# A helical minibinder against caffeoyl-CoA O-methyltransferase

Picture a proline in a surface loop, with a leucine just before it and a methionine two residues on. This greasy patch, with charged side chains on either side, is our site on caffeoyl-CoA O-methyltransferase from Alicyclobacillus. Every structure and binding effect here is computed; nothing has been measured.

Here is the target: MWMDRTSYAEQLLPKDPNLTQVLHVLDAHGLPQMSVRPMLGQLLTVLSKGCQRALEIGTYAGYSGICIARGLTPEGRLVTIEQRANHAELAARNFRDAGLAEVVEIRVGDALEQLESLMKESGEPFDLVFIDADKPRYGKYLETVLPLCRVGAWIVCDNVLARDRVLDPNDQNPTPAAMRRFNQGLFHHPRLTSALLPIYDGIALARVGPTSG

And here is our starting minibinder, 94 residues long: KKFKLSDKYQKKFDEFIKKNLEKFEKEMKKKGISSKKAEKFLKKQKKKAKKNLKYFLEMNDDEPFTDDQFLDMMDKIEDSANLRFKKFLLEVLK

Predicted structure:
Amino acid sequence: MWMDRTSYAEQLLPKDPNLTQVLHVLDAHGLPQMSVRPMLGQLLTVLSKGCQRALEIGTYAGYSGICIARGLTPEGRLVTIEQRANHAELAARNFRDAGLAEVVEIRVGDALEQLESLMKESGEPFDLVFIDADKPRYGKYLETVLPLCRVGAWIVCDNVLARDRVLDPNDQNPTPAAMRRFNQGLFHHPRLTSALLPIYDGIALARVGPTSG
Amino acid sequence: KKFKLSDKYQKKFDEFIKKNLEKFEKEMKKKGISSKKAEKFLKKQKKKAKKNLKYFLEMNDDEPFTDDQFLDMMDKIEDSANLRFKKFLLEVLK
Repeated sequence: MWMDRTSYAEQLLPKDPNLTQVLHVLDAHGLPQMSVRPMLGQLLTVLSKGCQRALEIGTYAGYSGICIARGLTPEGRLVTIEQRANHAELAARNFRDAGLAEVVEIRVGDALEQLESLMKESGEPFDLVFIDADKPRYGKYLETVLPLCRVGAWIVCDNVLARDRVLDPNDQNPTPAAMRRFNQGLFHHPRLTSALLPIYDGIALARVGPTSG
Repeated sequence: KKFKLSDKYQKKFDEFIKKNLEKFEKEMKKKGISSKKAEKFLKKQKKKAKKNLKYFLEMNDDEPFTDDQFLDMMDKIEDSANLRFKKFLLEVLK
């Protein structure tokens, strides 16, 4: 069972029937297992502790959304954006079954359009943002969410190594090329203090600082 | 509309599935899992991988796959298969 460091760490997690059900439902619907890996899910719960407002780009079946919602304050809310209605419907059922229907708001549509709508709403700033969607647009997502973030907010991004394709500078396909640029921008952005954890497919963490001046 | 992979990509997908299933079969044999259980699992995994392919084809309905999109799809299908295999091993070997 403990074949490597990752397996050892993951077996430390208590069983979670709601997260197990999400994975079961994905299989039952013939959908691929693309949910966050278990320790990233737990990291999201850890970082969401004490947060009042969280944002997720890429809902899928709701696995990470459940993880985020679990850490929020009692009045805390998660806004999660999903482009595909069938994913959003599945996620809505999974949130309801987890007792989170009143905690999570799902917005269906293109992520940039939904972010623009959030800017017009002038709501409270987000304490945590999780980016887990189409990699070529990560840079645009980051640029768009920064004005929505509280100073001291976390920004978390999954899959930032693009299955190690970022490691080959000669691979000029859109995804690894965009991801190399995103990673560079993340580490040189004047408002961000950033780290990249080379576990799973790479997890980027950033803390939002004040604007200068 | 009808969606399918190009002949080049279909061949690569079929080779990937064969290699992935051979890897699982080898590990199950090494762990002493019965031939009957192993055969049933492998057949089910092949079917699920084809369902996952159909999902990705439907997501890409207006465009042929670029190399980038195909590689991303293959990675996700492999990850899904590996997670299902890990779950199966935990259930059978407890």

The proline is target P32. The binder's second helix lays N52, Y55 and F56 against it, while the third presents a row of acids to target K135, R163 and R165. A script chooses the mutations, and each design is made from, and compared with, the best so far, which we call the parent.

## The proline loop and target D27

We begin with N52K/Y55E/R84G, which the model finds far less likely to bind. In the parent, N52 hydrogen-bonds to the backbone of target G30, and Y55 rests against target L31, P32, M34 and H87, hydrogen-bonding to that histidine. Binder R84, on helix 3, only grazes target D27. The mutant cannot be placed reliably. Putting charges against a greasy patch is a plausible cause, though we cannot separate the three mutations.

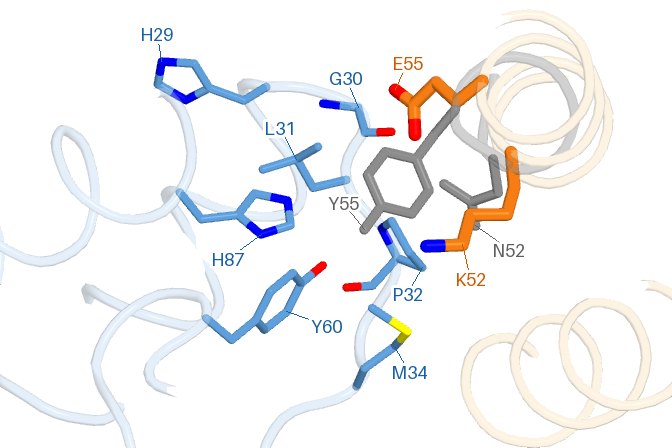
Y55E and N52K laid onto the parent's pose near target G30, L31, P32, M34 and H87, with old side chains gray, new ones orange and target residues blue. The close-ups each come from a single predicted structure, whose polar contacts are dashed; a bond that most other predictions lack is treated as absent in the text.

Next is Y55L/D79A, and predicted binding again becomes much less likely. Leucine is hydrophobic but lacks tyrosine's ring and hydroxyl, and alanine cannot make the salt bridge from D79, on helix 3, to target R163. With no trustworthy pose to inspect, we can suspect either loss.

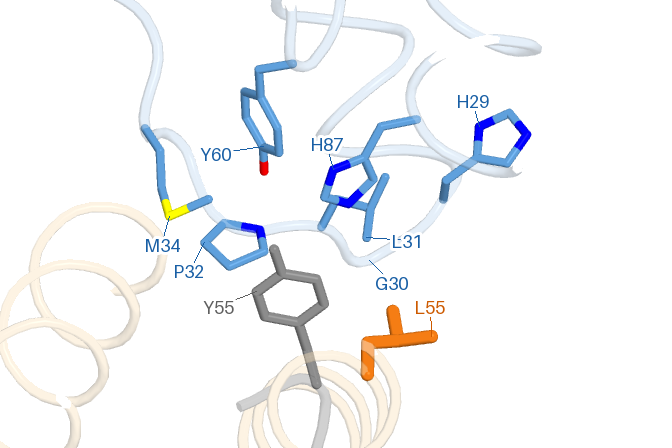
Y55L beside target L31, P32, M34 and H87.

Y9H/K48R is more likely to bind, by the model, and becomes the parent. Position 9, on helix 1, has no lasting target contact either way. On helix 2, K48's salt bridge to target D27 gives way to a hydrogen bond from arginine to that residue's backbone. Binder R84 now bridges to D27 and bonds to the backbone of target L31, while N52 loses its bond to G30. The gain may come from this rearranged network.

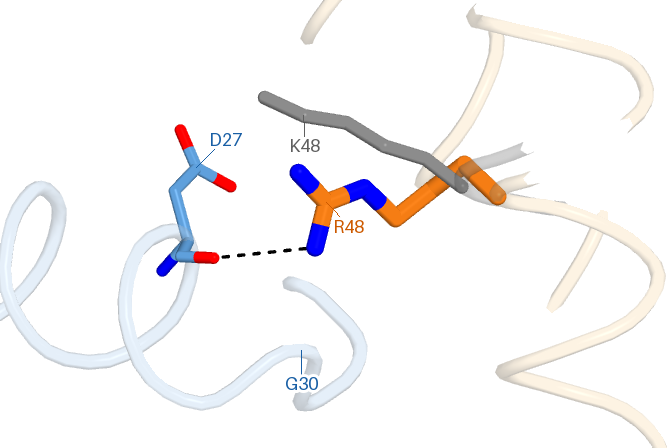
K48R with target D27 and G30.

With R48E/R84N, the modelled chance of binding falls. Both arginines were holding target D27, and neither replacement keeps a steady contact. Binder K87 picks up a salt bridge to D27, but apparently that does not make up the difference.

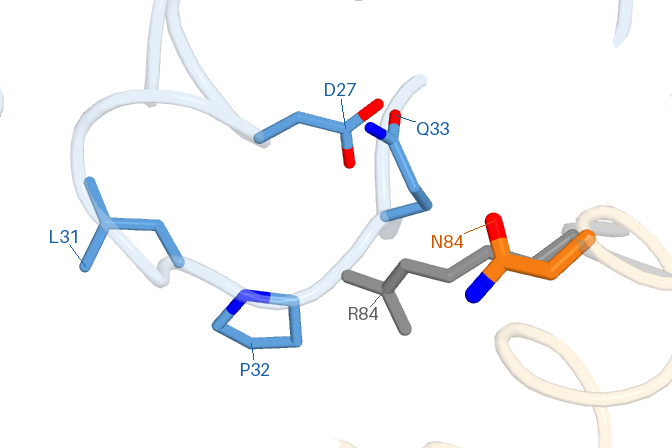
Binder R84N near target D27, L31, P32 and Q33.

## Helix 3 and the target's arginines

Now take N52D/F56M/D75E/K86R, which comes out less likely to bind in the model. Positions 52 and 56 still touch target P32, and 75 still lies against target R163. The clearest loss is at 86, where arginine drops lysine's salt bridge to target E10 yet stays near the positive target R37. That uncompensated repulsion may outweigh gains elsewhere, including a bridge from R48 to target D27.

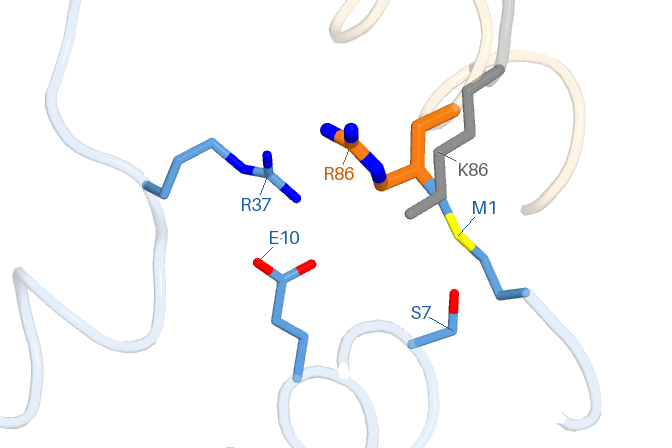
K86R with target E10 and R37.

D68V/D79Q makes binding far less likely, according to the model. D68, early in helix 3, forms a salt bridge with target R165, nestles against N173 and P174, and hydrogen-bonds to both the side chain and backbone of T175. Valine merely brushes N173, and nearby binder L71 and D72 lose their contacts with target R165 and K135. Q79 keeps a hydrogen bond to target R163, but no charge pairing. Removing both acids seems to loosen this stretch of helix.

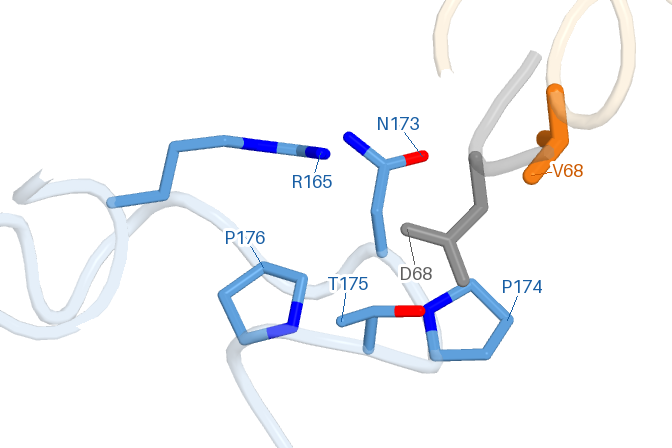
D68V beside target R165, N173, P174 and T175.

The model also rates R48Y/M59W/L71Y/R84Y much less likely to bind. W59, on helix 2, actually broadens its contact from the target's own R84 to M34 and H87. But Y48 and Y71 find no steady partner, and binder Y84 offers target D27 a hydrogen bond and packing in place of a salt bridge. The added aromatic surface does not appear to repay those losses.

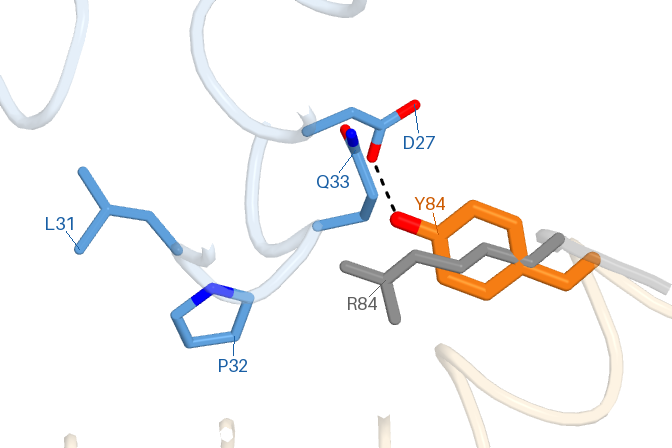
Binder R84Y near target D27, L31 and Q33.

D68H/R84N/K87R raises the predicted likelihood of binding, so we carry all three mutations forward. H68 gives up target R165 and T175, but stays against N173 and P174 and hydrogen-bonds to N173. Binder D75 takes over the bridge to R165. Similarly, N84 lets go of target D27 while R48 forms a salt bridge to it, and R87 settles against target L23. Notice that R84N has now appeared in both a loss and a gain. It may be affordable when R48 is there to hold D27.

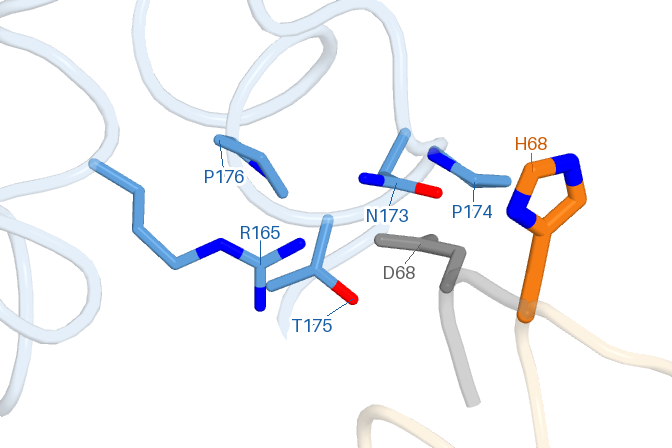
D68H with target R165, N173, P174 and T175.

L71R/E78V leaves the modelled chance of binding about where it was, and the parent stays. R71 puts a positive charge beside target R165, V78 loses the salt bridge to target R163, and D75 loses its bridge to R165. You would expect a penalty, and the contacts do not explain its absence.

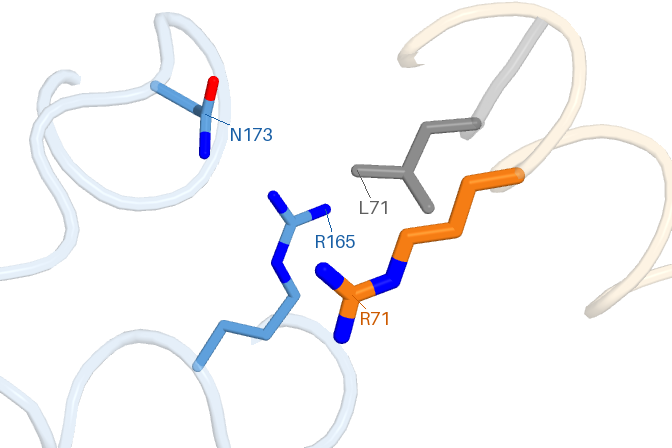
L71R next to target R165 and N173.

For K51Q/K76L/L83V/K86E, the model says binding is more likely, and this becomes our parent. Q51 on helix 2 still touches target G30; on helix 3, L76 still meets target M34, and V83 still meets Q33 and R37. Leucine is, however, a more natural partner for methionine than lysine is. The charge reversal at 86 creates a salt bridge to target R37, at the price of sitting near the acidic E10. Either change could help, but neither is tested alone.

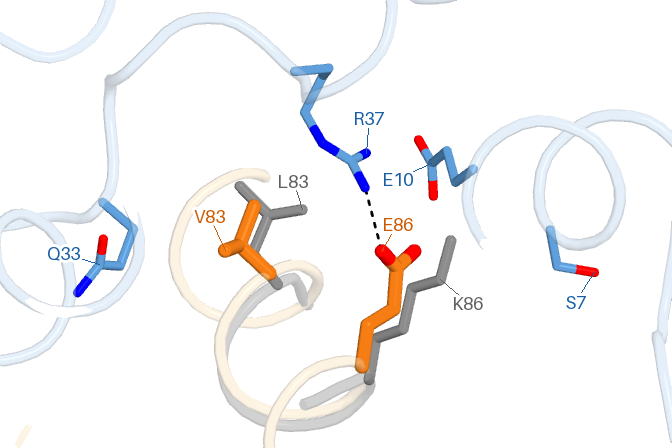
K86E and L83V with target E10, Q33 and R37.

## The hydrophobic patch and its flanks

M59E/L71I is predicted to be about as likely to bind as the parent, which we keep. M59 leans on target R84 and makes a backbone hydrogen bond with it; glutamate trades that bond for a salt bridge, perhaps an even exchange. Position 71 only skims target R165 and N173 with either side chain.

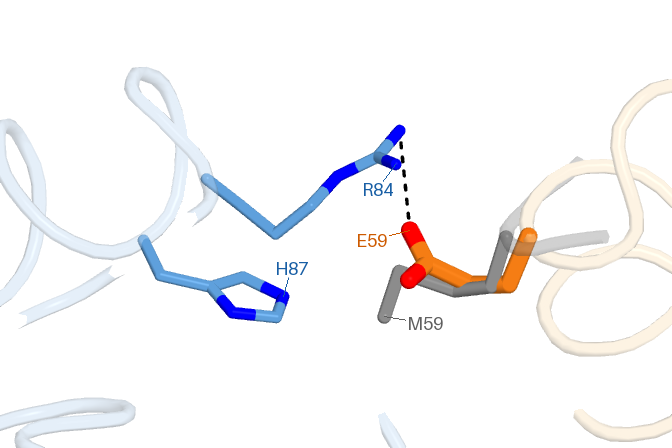
M59E beside target R84 and H87.

With H68L/E78L/S80D, the computed likelihood of binding drops sharply. L68 shifts from target N173 toward P136 while keeping P174, and L78 touches target R163 without pairing its charge. D80 retains serine's hydrogen bond to the backbone of target Q33 but no longer fits snugly against that residue. Helix 2 suffers too: N52 leaves target P32, Y55 leaves M34, and K44 loses a bridge to D27. A larger, charged residue at 80 may be disturbing the fit around the loop.

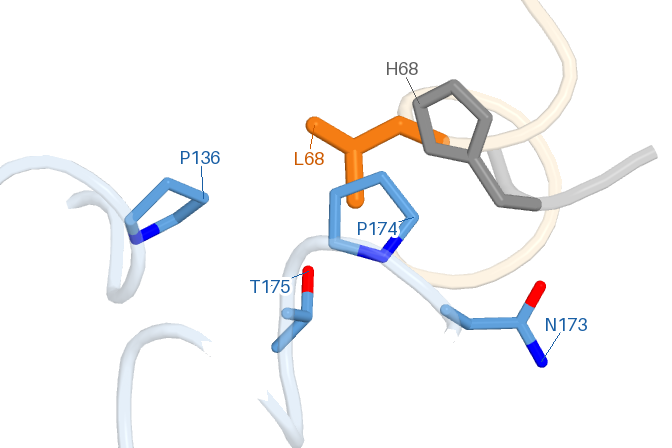
H68L among target P136, N173, P174 and T175.

N52L/L76E/E78R/S80A is likewise far less likely to bind in the model. L52 still meets target P32, but E76 abandons M34 for salt bridges to target K135 and R163. R78 has no steady partner, D75 loses its bridge to R163, and A80 loses the hydrogen bond to target Q33. This design and the previous one both replace S80, which suggests that the serine matters, although neither isolates it.

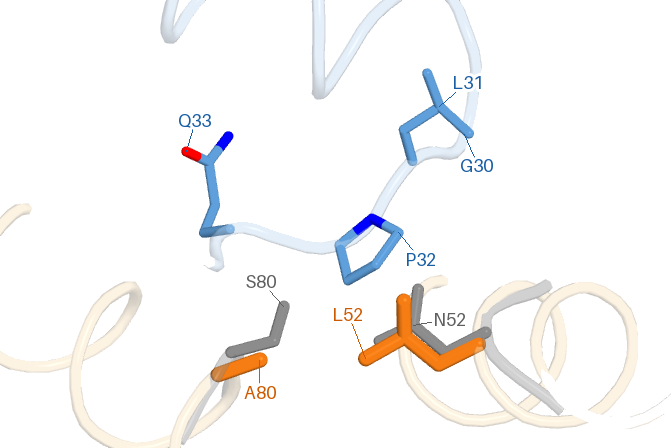
N52L and S80A along target G30, L31, P32 and Q33.

Y55K/M59R lowers the predicted chance of binding. Of the tyrosine's target partners, lysine keeps only L31, losing P32, M34 and H87. R59 does reach H87, but it also brings a positive charge up to target R84. Lost packing and repulsion could both contribute.

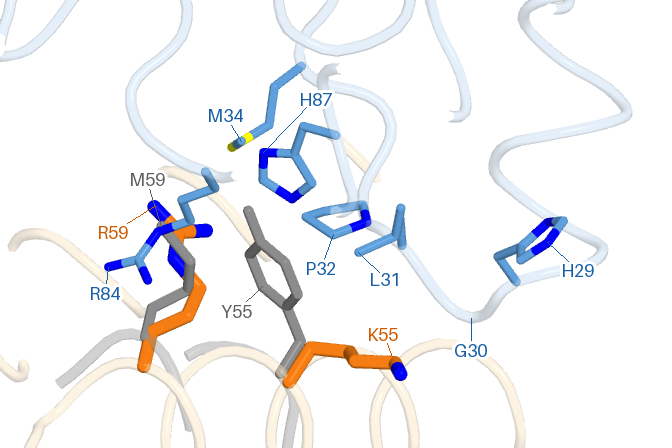
Y55K and M59R with target L31, P32, M34, R84 and H87.

## Around the rim and across the centre

K31Q/E63K makes no real difference to how likely the model finds binding, and is not kept. On helix 1, binder K31 rests against target M3, whereas glutamine just grazes M1. Binder position 63, in a loop, has no stable contact before or after. Little seems to depend on these outlying residues.

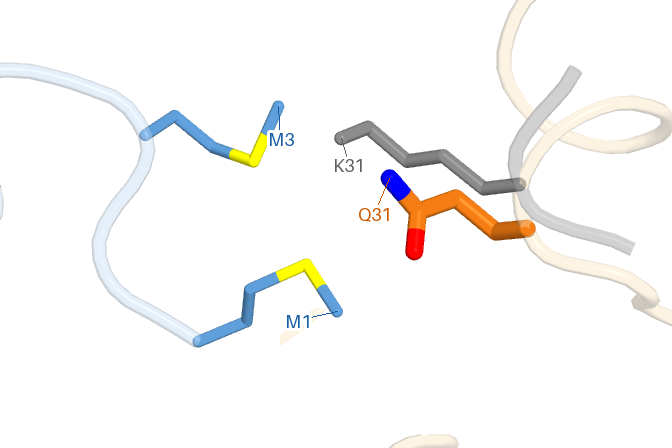
Binder K31Q near target M1 and M3.

Then comes Y55L/R87W, which the model judges less likely to bind. Like lysine, leucine at 55 reaches only target L31, so hydrophobicity alone appears unable to replace the broad ring and its hydrogen bond to target H87. Binder W87 lies against target L23 and H24, but loses arginine's hydrogen bond to H24.

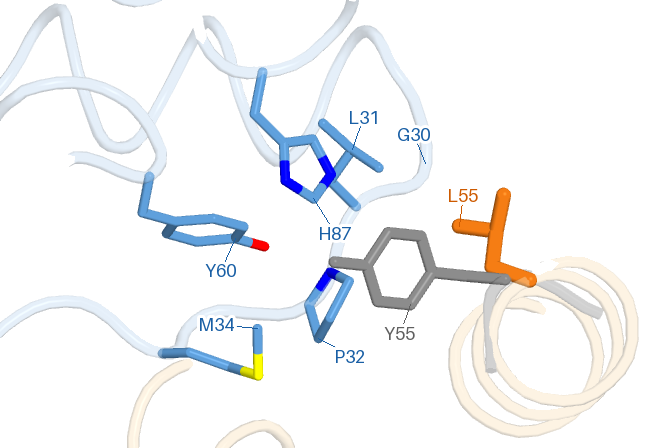
Y55L with target L31, P32, M34, Y60 and H87.

With E39K/L71I/E78I, binding is predicted to be about equally likely, so the parent stands. Position 39, on helix 2, makes no steady contact either way, and I71 scarcely reaches target R165. Both 78 and 75 lose their salt bridges to target R163. Binder D79 keeps its own, which may be enough.

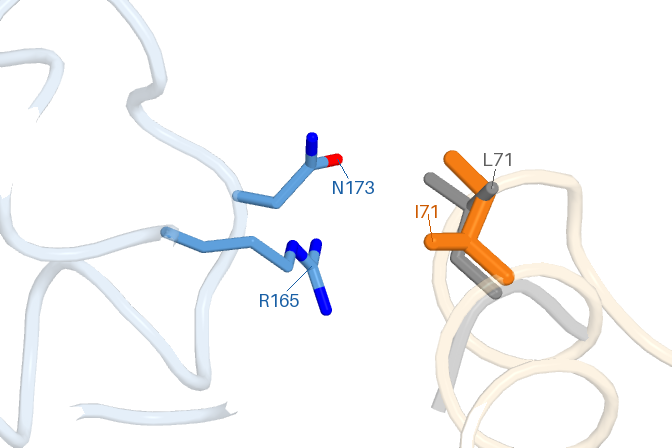
L71I near target R165 and N173.

## The whole interface

The best design overall is therefore Y9H/K48R/K51Q/D68H/K76L/L83V/R84N/K86E/K87R, which the model considers far more likely to bind than our starting point.

Its sequence is: KKFKLSDKHQKKFDEFIKKNLEKFEKEMKKKGISSKKAEKFLKKQKKRAKQNLKYFLEMNDDEPFTDHQFLDMMDLIEDSANVNFERFLLEVLK

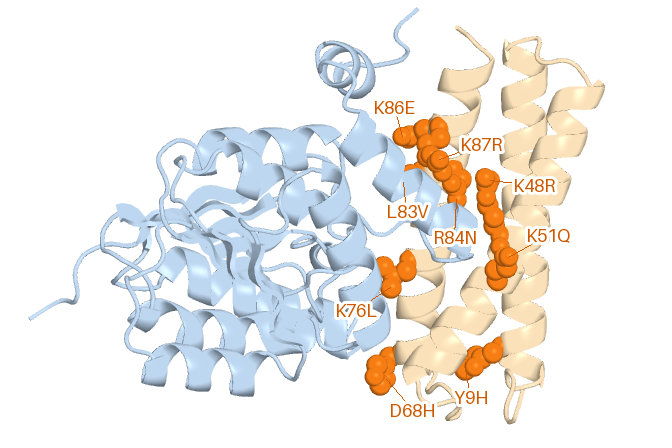
The final complex, with the target pale blue, the binder pale orange and the side chains that differ from the start as orange spheres.

So what does this target want? Because the mutations come in groups, our answers are inferences. At the centre, the predictions favor tyrosine at binder position 55, spanning target L31, P32 and M34 and hydrogen-bonding to H87. Around it they favor N52 and F56 against the proline, a hydrophobic residue at 76 against M34, and a small hydrogen-bonding serine at 80 for the backbone of Q33.

On the flanks, the predictions favor complementary charge: binder K44 and R48 for target D27, D79 for R163, D72 and D75 near R165, and perhaps E86 for R37. Position 68 fares best with a polar residue, histidine or aspartate, against target N173 and P174, and arginine at 87 suits target L23 and H24. Binder positions 31, 39 and 63 look tolerant, and 71 and 78 accept several replacements.

The predictions argue against charged or smaller residues at 55, aliphatic ones at 68, replacing S80, neutralizing D79, and trading the arginines near target D27 for acids or aromatic bulk.